Researcher: The target is a poly [ADP-ribose] polymerase from Agaricomycetes, possibly a single domain, and the starting design is an 82-residue minibinder.

Target: MSRQQVKARVGDCAEQYLFHGTRRACHIGDDNNNLNPCNNPDCFFCSILKCSFSMAHVGAHEMFGKGIYTSSCSSKADGYVWNWHMHSHKHTMFLSNVVTGRVQPLYTPDQNRTAPDSGFDSTEGMTTANGGSVQYPETIVYREDAILPSVVVVYTRQQK

Starting design: MKVRLLPSDGHPWTVVEVEADDGSVVTFLFFDYPDDPDVQKVVVFEVGPDGETFLAVRDPDTDEIVITNLNTGEVTIFRRDR

How does the binder sit?

Modeller: Its third strand runs along a target strand, with binder Thr27, Leu29 and Phe31 making backbone hydrogen bonds to target Val154, Val152 and Ser150. Binder Phe28, Phe30, Val43 and Phe45 cover a hydrophobic patch that includes target Phe19, Leu95, Val151 and Val153. Binder Leu6, Trp13 and Val15 meet the target loop carrying Asn32 and Leu35. All structures and outcomes here are computed, not measured, and real binding may differ.

Researcher: Binder Tyr33 rests on target Leu148 and Pro149, and binder Asp36 hydrogen-bonds to target Tyr17 and Ser150. Does Y33W/D36L bring stronger predicted binding than the start?

Modeller: No, predicted binding about matches it. The tryptophan only grazes target Leu49, while the leucine trades the hydrogen bonds for packing on target Leu148. Gains and losses may cancel.

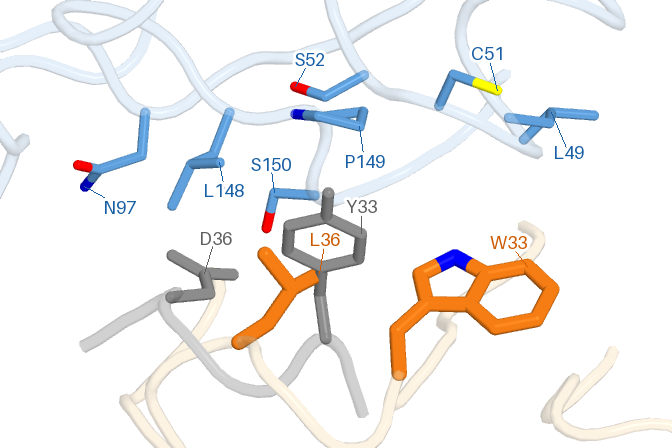
Y33W/D36L near target Leu49, Leu148 and Ser150, with old side chains gray, new ones orange and target residues blue. Dashes in these pictures mark polar contacts in a single prediction; the text goes by what most predictions agree on, which may be fewer bonds.

Researcher: Binder Ser24 skims target Thr156 and Gln158, while binder Phe31 lies against target Leu49 and Ser150. Is the predicted effect of S24G/F31A on affinity positive, negative or null?

Modeller: Negative. Glycine keeps the faint contacts, but alanine loses the packing and the backbone bond to target Ser150. It is probably too small to anchor this end of the pairing.

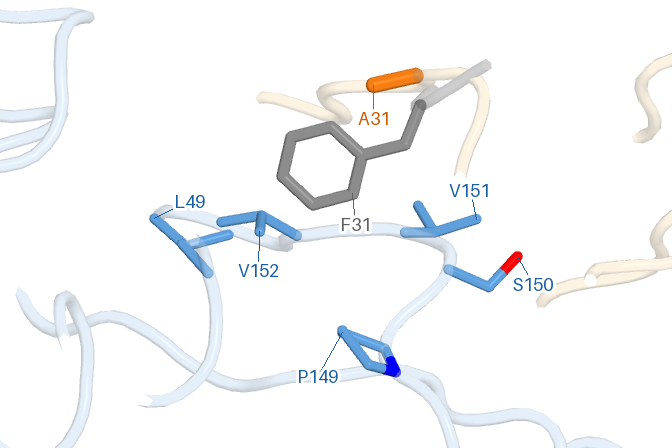
F31A beside target Leu49, Pro149 and Ser150.

Researcher: Binder Val43 contacts target Phe19, Leu95 and Val151, and binder Val44 just reaches that phenylalanine. With V43I/V44S, is the binder predicted to become less sticky?

Modeller: Yes, far less. Isoleucine loses target Phe19, and serine has no steady contact. The larger residue may fit poorly, or serine may destabilize the binder's fourth strand.

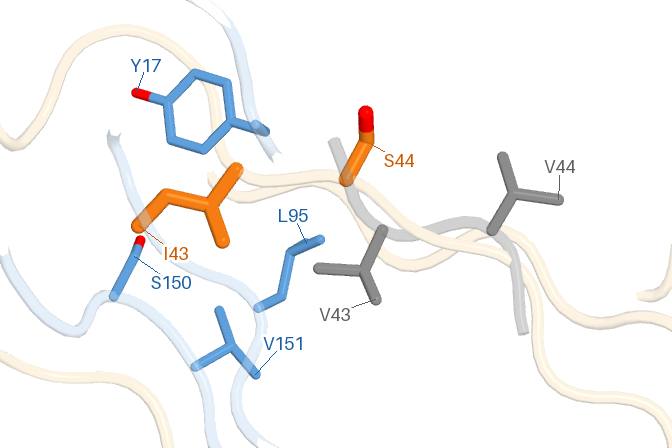
V43I/V44S near target Leu95 and Val151, with the old binder laid onto the new pose.

Researcher: Binder Val26 lightly touches target Val153 and Val154, as binder Val39 does target Tyr17. Does V26A/V39Y strengthen modelled binding?

Modeller: No, modelled binding weakens greatly, and no reliable pose emerges. There are no contacts to interpret, though alanine may support the pairing strand less well than valine.

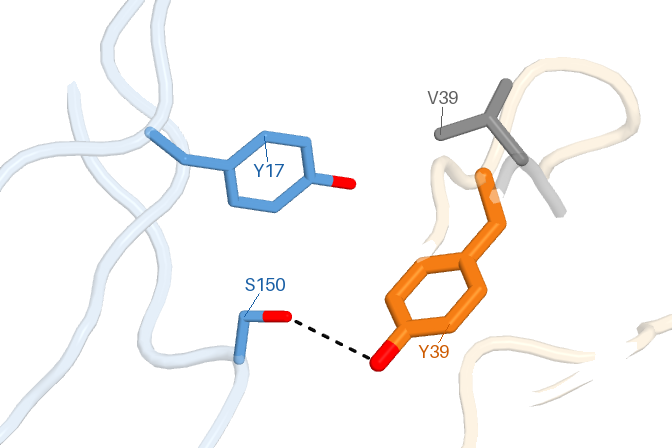
V39Y beside target Tyr17 and Ser150.

Researcher: Binder Asp9 has no steady partner, and binder Phe31 sits on target Leu49 and Ser150. Is the computed effect of D9R/F31L positive, negative or null?

Modeller: Positive, so this variant becomes the running best. Leucine keeps the old contacts and adds target Pro149 and Val152, while arginine brushes target Asn36. Leucine's branched shape may suit the site better, though neither replacement is tested alone.

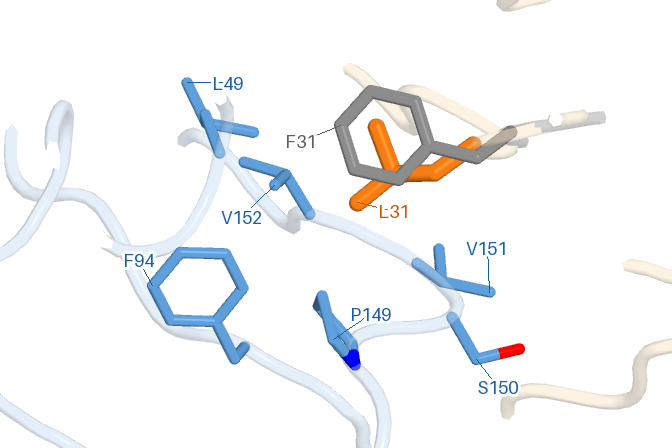
F31L among target Leu49, Pro149, Ser150 and Val152.

Researcher: Binder His11 now leans on target Leu35, and binder Val44 grazes target Phe19. Does H11F/V44A bring stronger predicted binding than the running best?

Modeller: No, the prediction is about level. Phenylalanine reaches target Pro37 and Leu49, and alanine keeps the light contact. Binder Leu31 loses target Val152, perhaps offsetting the gain.

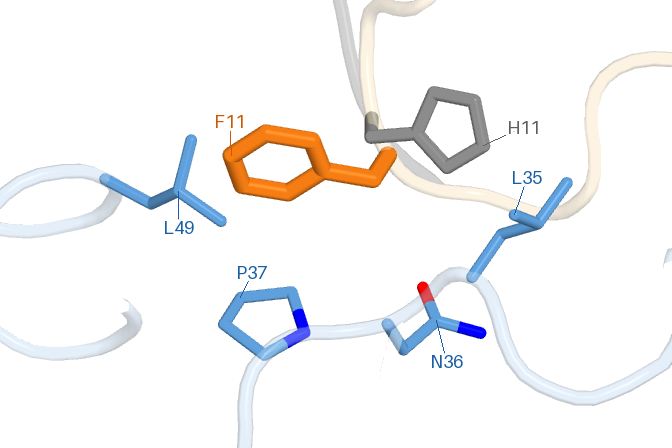
H11F near target Leu35, Pro37 and Leu49.

Researcher: Binder Leu29 pairs with and packs against target Val152, while binder Gly48 skims target Gln158. Which way does L29F/G48A move expected affinity, if at all?

Modeller: Down. Yet phenylalanine keeps the pairing and adds target Ile28, Leu35 and Val154, and alanine settles against target Gln158. The contacts do not explain the loss; crowding or strain in the glycine's loop might.

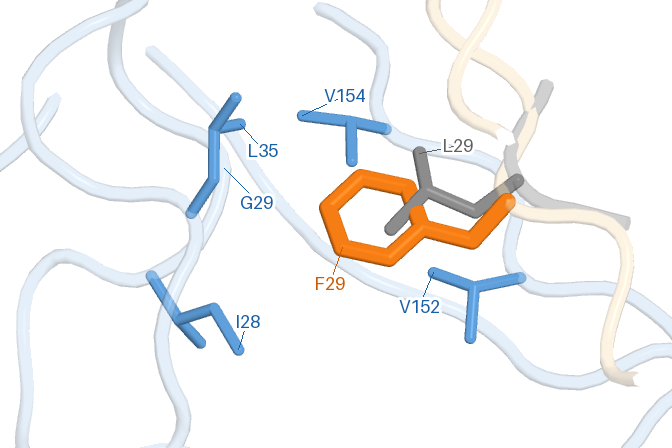
L29F among target Ile28, Leu35, Val152 and Val154.

Researcher: Binder Trp13 lies on target Pro37 and Leu49, and binder Val26 brushes target Val153 and Val154. Is the W13F/V26W variant predicted to be less sticky?

Modeller: Yes, much less. Phenylalanine meets target Ile28, Leu35 and Leu49, but the new tryptophan finds no steady partner. Binder Leu31 also loses packing on target Ser150 and Val152, suggesting a disturbed fit along the strand.

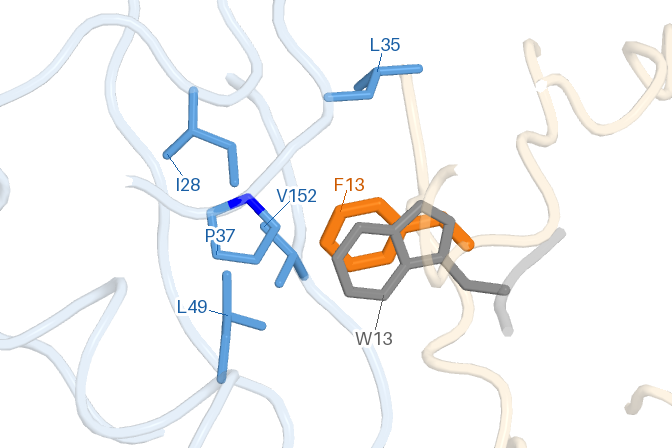
W13F near target Ile28, Leu35, Pro37 and Leu49.

Researcher: In the running best, binder Asp36 forms a salt bridge with target Arg3, and binder Val26 has only those light contacts. Does V26E/D36E strengthen computed binding?

Modeller: No, computed binding falls steeply, with no dependable pose. Every variant replacing binder Val26 fares badly, hinting at a structural role, although each carries a second replacement.

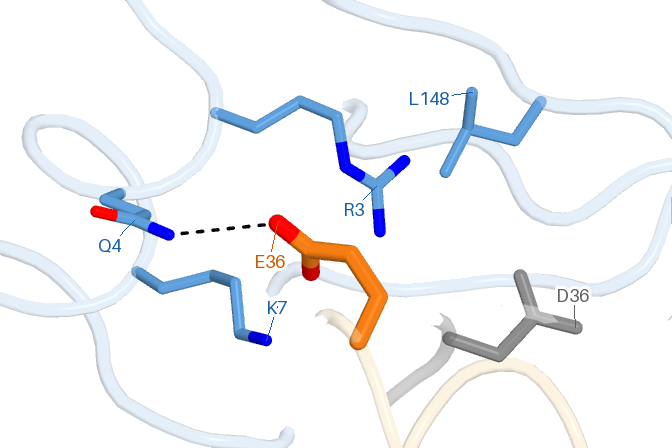
D36E near target Arg3, Lys7 and Leu148.

Researcher: Binder Arg4 grazes target Asn32, and binder Tyr33 hydrogen-bonds to the backbone of target Leu49. Is the predicted effect of R4K/Y33K positive, negative or null?

Modeller: Strongly negative. Neither lysine holds a steady contact, and packing on target Pro37 and Val151 is lost elsewhere. These losses may contribute, but hardly explain so large a drop.

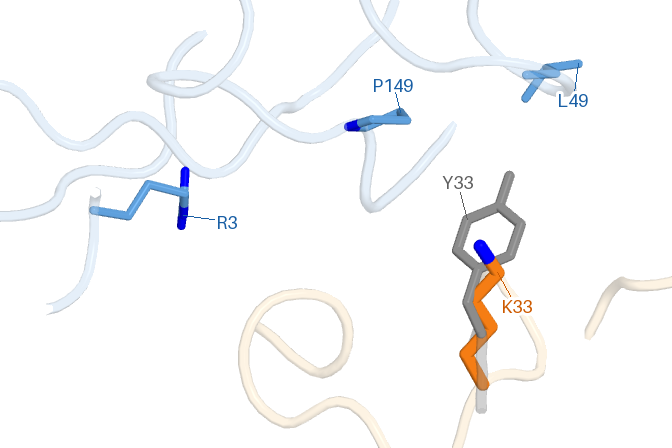
Y33K near target Arg3, Leu49 and Pro149.

Researcher: Y33R/P37D replaces the same tyrosine along with binder Pro37, which skims target Arg3 and Lys7. Does the modelled binder become less sticky?

Modeller: No, it is predicted to be about equally sticky. Arginine brushes target Leu49 and Pro149, and aspartate has no steady partner. New hydrogen bonds from binder Pro7 and Arg9 to target Asn32 may compensate for the tyrosine's lost bond.

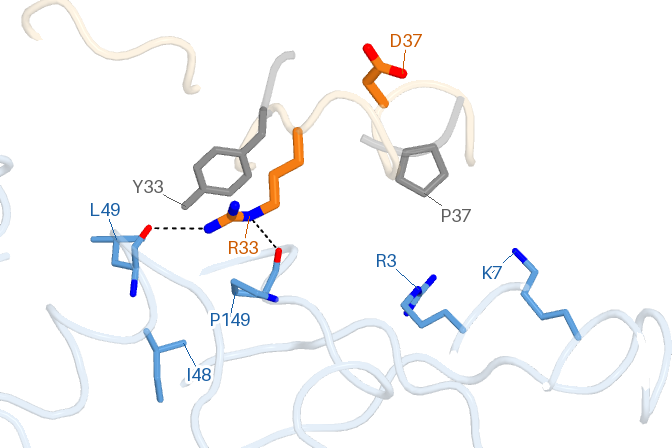
Y33R/P37D near target Arg3, Lys7, Leu49 and Pro149.

Researcher: Binder Val15 rests on target Leu35, and binder Tyr33 bonds to target Leu49. Does V15I/Y33R bring stronger predicted binding?

Modeller: Yes, and it becomes the running best. Arginine packs against target Pro149, isoleucine lightly touches target Asn32 and Leu35, and binder Pro7 and Arg9 again engage that loop. Since Y33R/P37D gives no gain, the difference plausibly lies in adding the isoleucine or keeping binder Pro37.

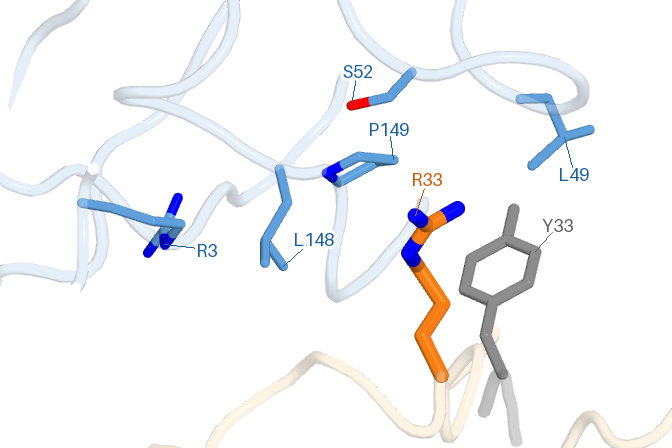
Y33R beside target Leu49, Leu148 and Pro149.

Researcher: Binder Asp32 grazes target Ser150. Binder Asp36 now hydrogen-bonds to target Tyr17 and Ser150 and contacts target Leu148. Is the expected effect of D32A/D36E positive, negative or null?

Modeller: Essentially null. Alanine makes no steady contact, while glutamate keeps both hydrogen bonds. Either acidic side chain seems able to serve these hydroxyl groups.

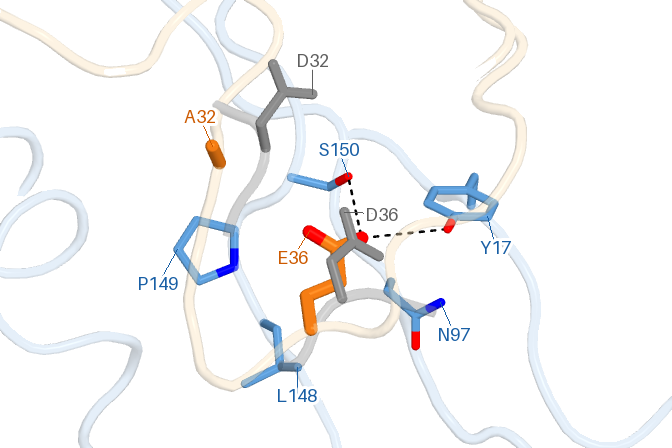
D32A/D36E near target Tyr17, Leu148 and Ser150.

Researcher: Binder Trp13 covers target Leu35 and Leu49, and binder Lys41 lies along target Tyr17. Is W13M/K41Q predicted to make the binder less sticky?

Modeller: No, the prediction hardly moves. Methionine retains only target Leu35, while glutamine hydrogen-bonds to target Ser150 and contacts target Val151. The new bonds may balance the lost packing.

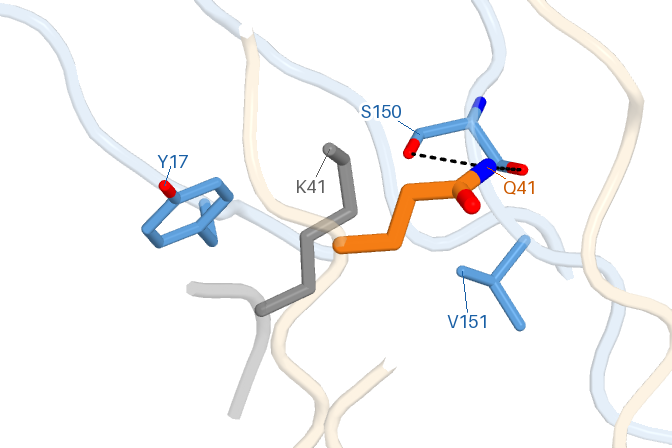
K41Q beside target Tyr17, Ser150 and Val151.

Researcher: Binder Leu6 sits against target Asn32, and binder Phe28 against target Val153. Does L6K/F28L strengthen modelled binding?

Modeller: No, modelled binding weakens. Both positions keep their partners, but binder Val43 loses target Phe19 and Val151. The aromatic ring may help seat the sheet, though the lysine could also be responsible.

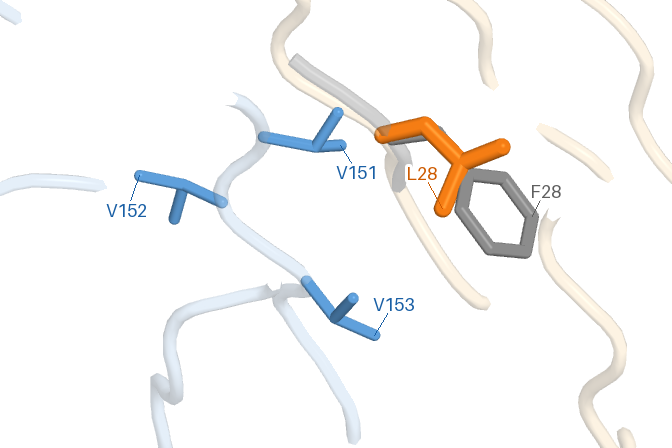
F28L beside target Val151, Val152 and Val153.

Researcher: L6N/I15S replaces that same leucine and binder Ile15, which brushes target Asn32 and Leu35. Is the computed effect positive, negative or null?

Modeller: Negative. Both new residues merely graze target Asn32, and binder Pro7 and Arg9 lose their bonds to it. The hydrophobic pair probably helps hold the binder's loop in position.

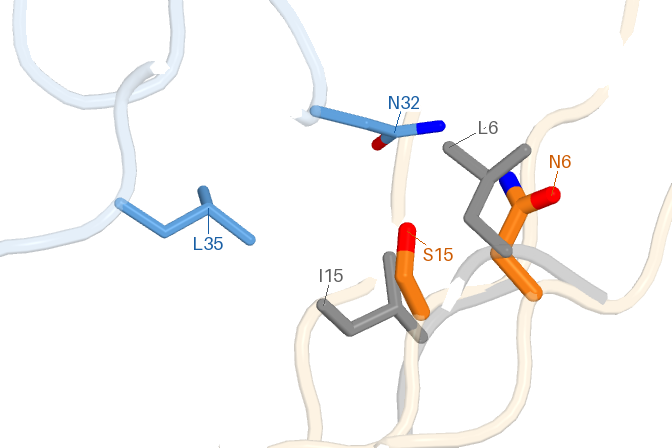
L6N/I15S near target Asn32 and Leu35.

Researcher: Binder Phe30 covers target Val151, and binder Leu31 nestles among target Leu49, Pro149, Ser150 and Val152. With F30L/L31Y, is the binder expected to be less sticky?

Modeller: Yes, far less, and no trustworthy pose appears. Phenylalanine fits position 31 in the starting design, so a ring alone is an unlikely cause. Tyrosine's hydroxyl or reduced packing at position 30 may be to blame.

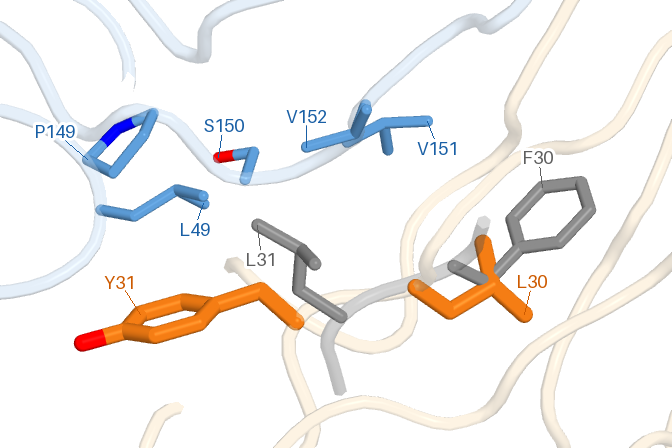
F30L/L31Y near target Leu49, Pro149, Val151 and Val152.

Researcher: Binder Pro7 bonds through its backbone to target Asn32, and binder Thr27 pairs with target Val154. Does P7K/T27F bring stronger predicted binding?

Modeller: No, predicted binding weakens. Phenylalanine keeps the pairing and adds packing on target Val154, but lysine has no steady contact, and binder Leu6 and Arg9 let go of target Asn32. Proline's rigidity may be what shapes this loop.

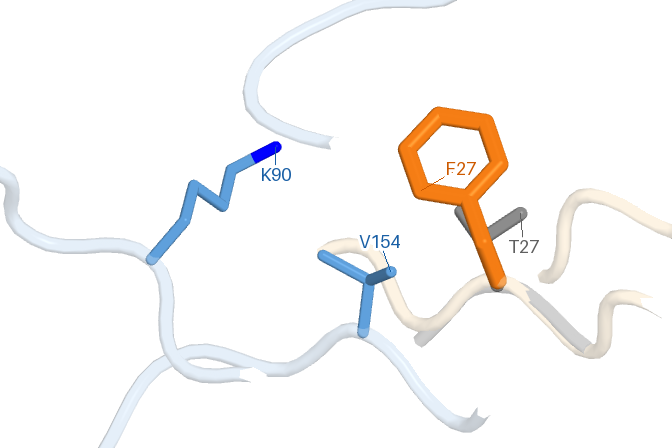
T27F near target Lys90 and Val154.

Researcher: Which design is best overall?

Modeller: The one carrying D9R/V15I/F31L/Y33R, which is predicted to bind far better than the start.

Final design: MKVRLLPSRGHPWTIVEVEADDGSVVTFLFLDRPDDPDVQKVVVFEVGPDGETFLAVRDPDTDEIVITNLNTGEVTIFRRDR

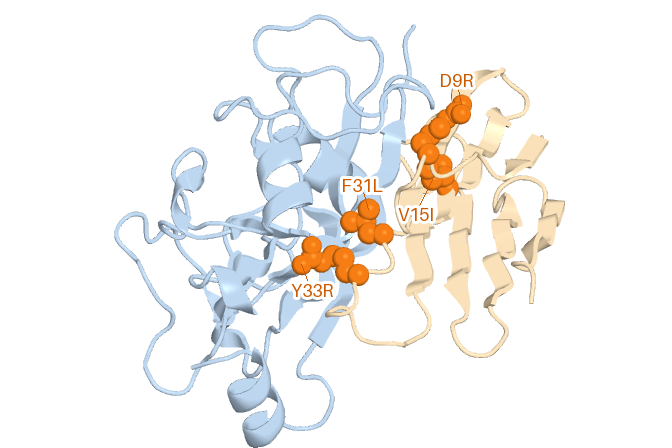
The final complex, with the target pale blue, the binder pale orange and the D9R/V15I/F31L/Y33R side chains as orange spheres.

Researcher: What does this target want from a binder?

Modeller: The predictions favor backbone pairing from binder positions 27, 29 and 31 to target Val154, Val152 and Ser150, with leucine at 29 and 31. Alongside, aromatic Phe28, Phe30 and Phe45 and compact Val43 on the binder cover the target's hydrophobic patch.

They also favor a hold on the target loop from Asn32 to Asn36 through binder Pro7, Arg9 and His11, apparently supported by hydrophobic residues at 6 and 15. Binder position 36 accepts either acid to bond with target Tyr17 and Ser150, and binder Arg33 suits target Pro149.

They disfavor variants that replace binder Val26 or Pro7, put alanine or tyrosine at 31, shrink the rings at 28 or 30, or put serine at 15 or 44. These warnings all come from paired replacements, so individual blame is uncertain. Extra contacts alone do not ensure better predicted binding, and residues that scarcely touch the target may still hold the interface in shape.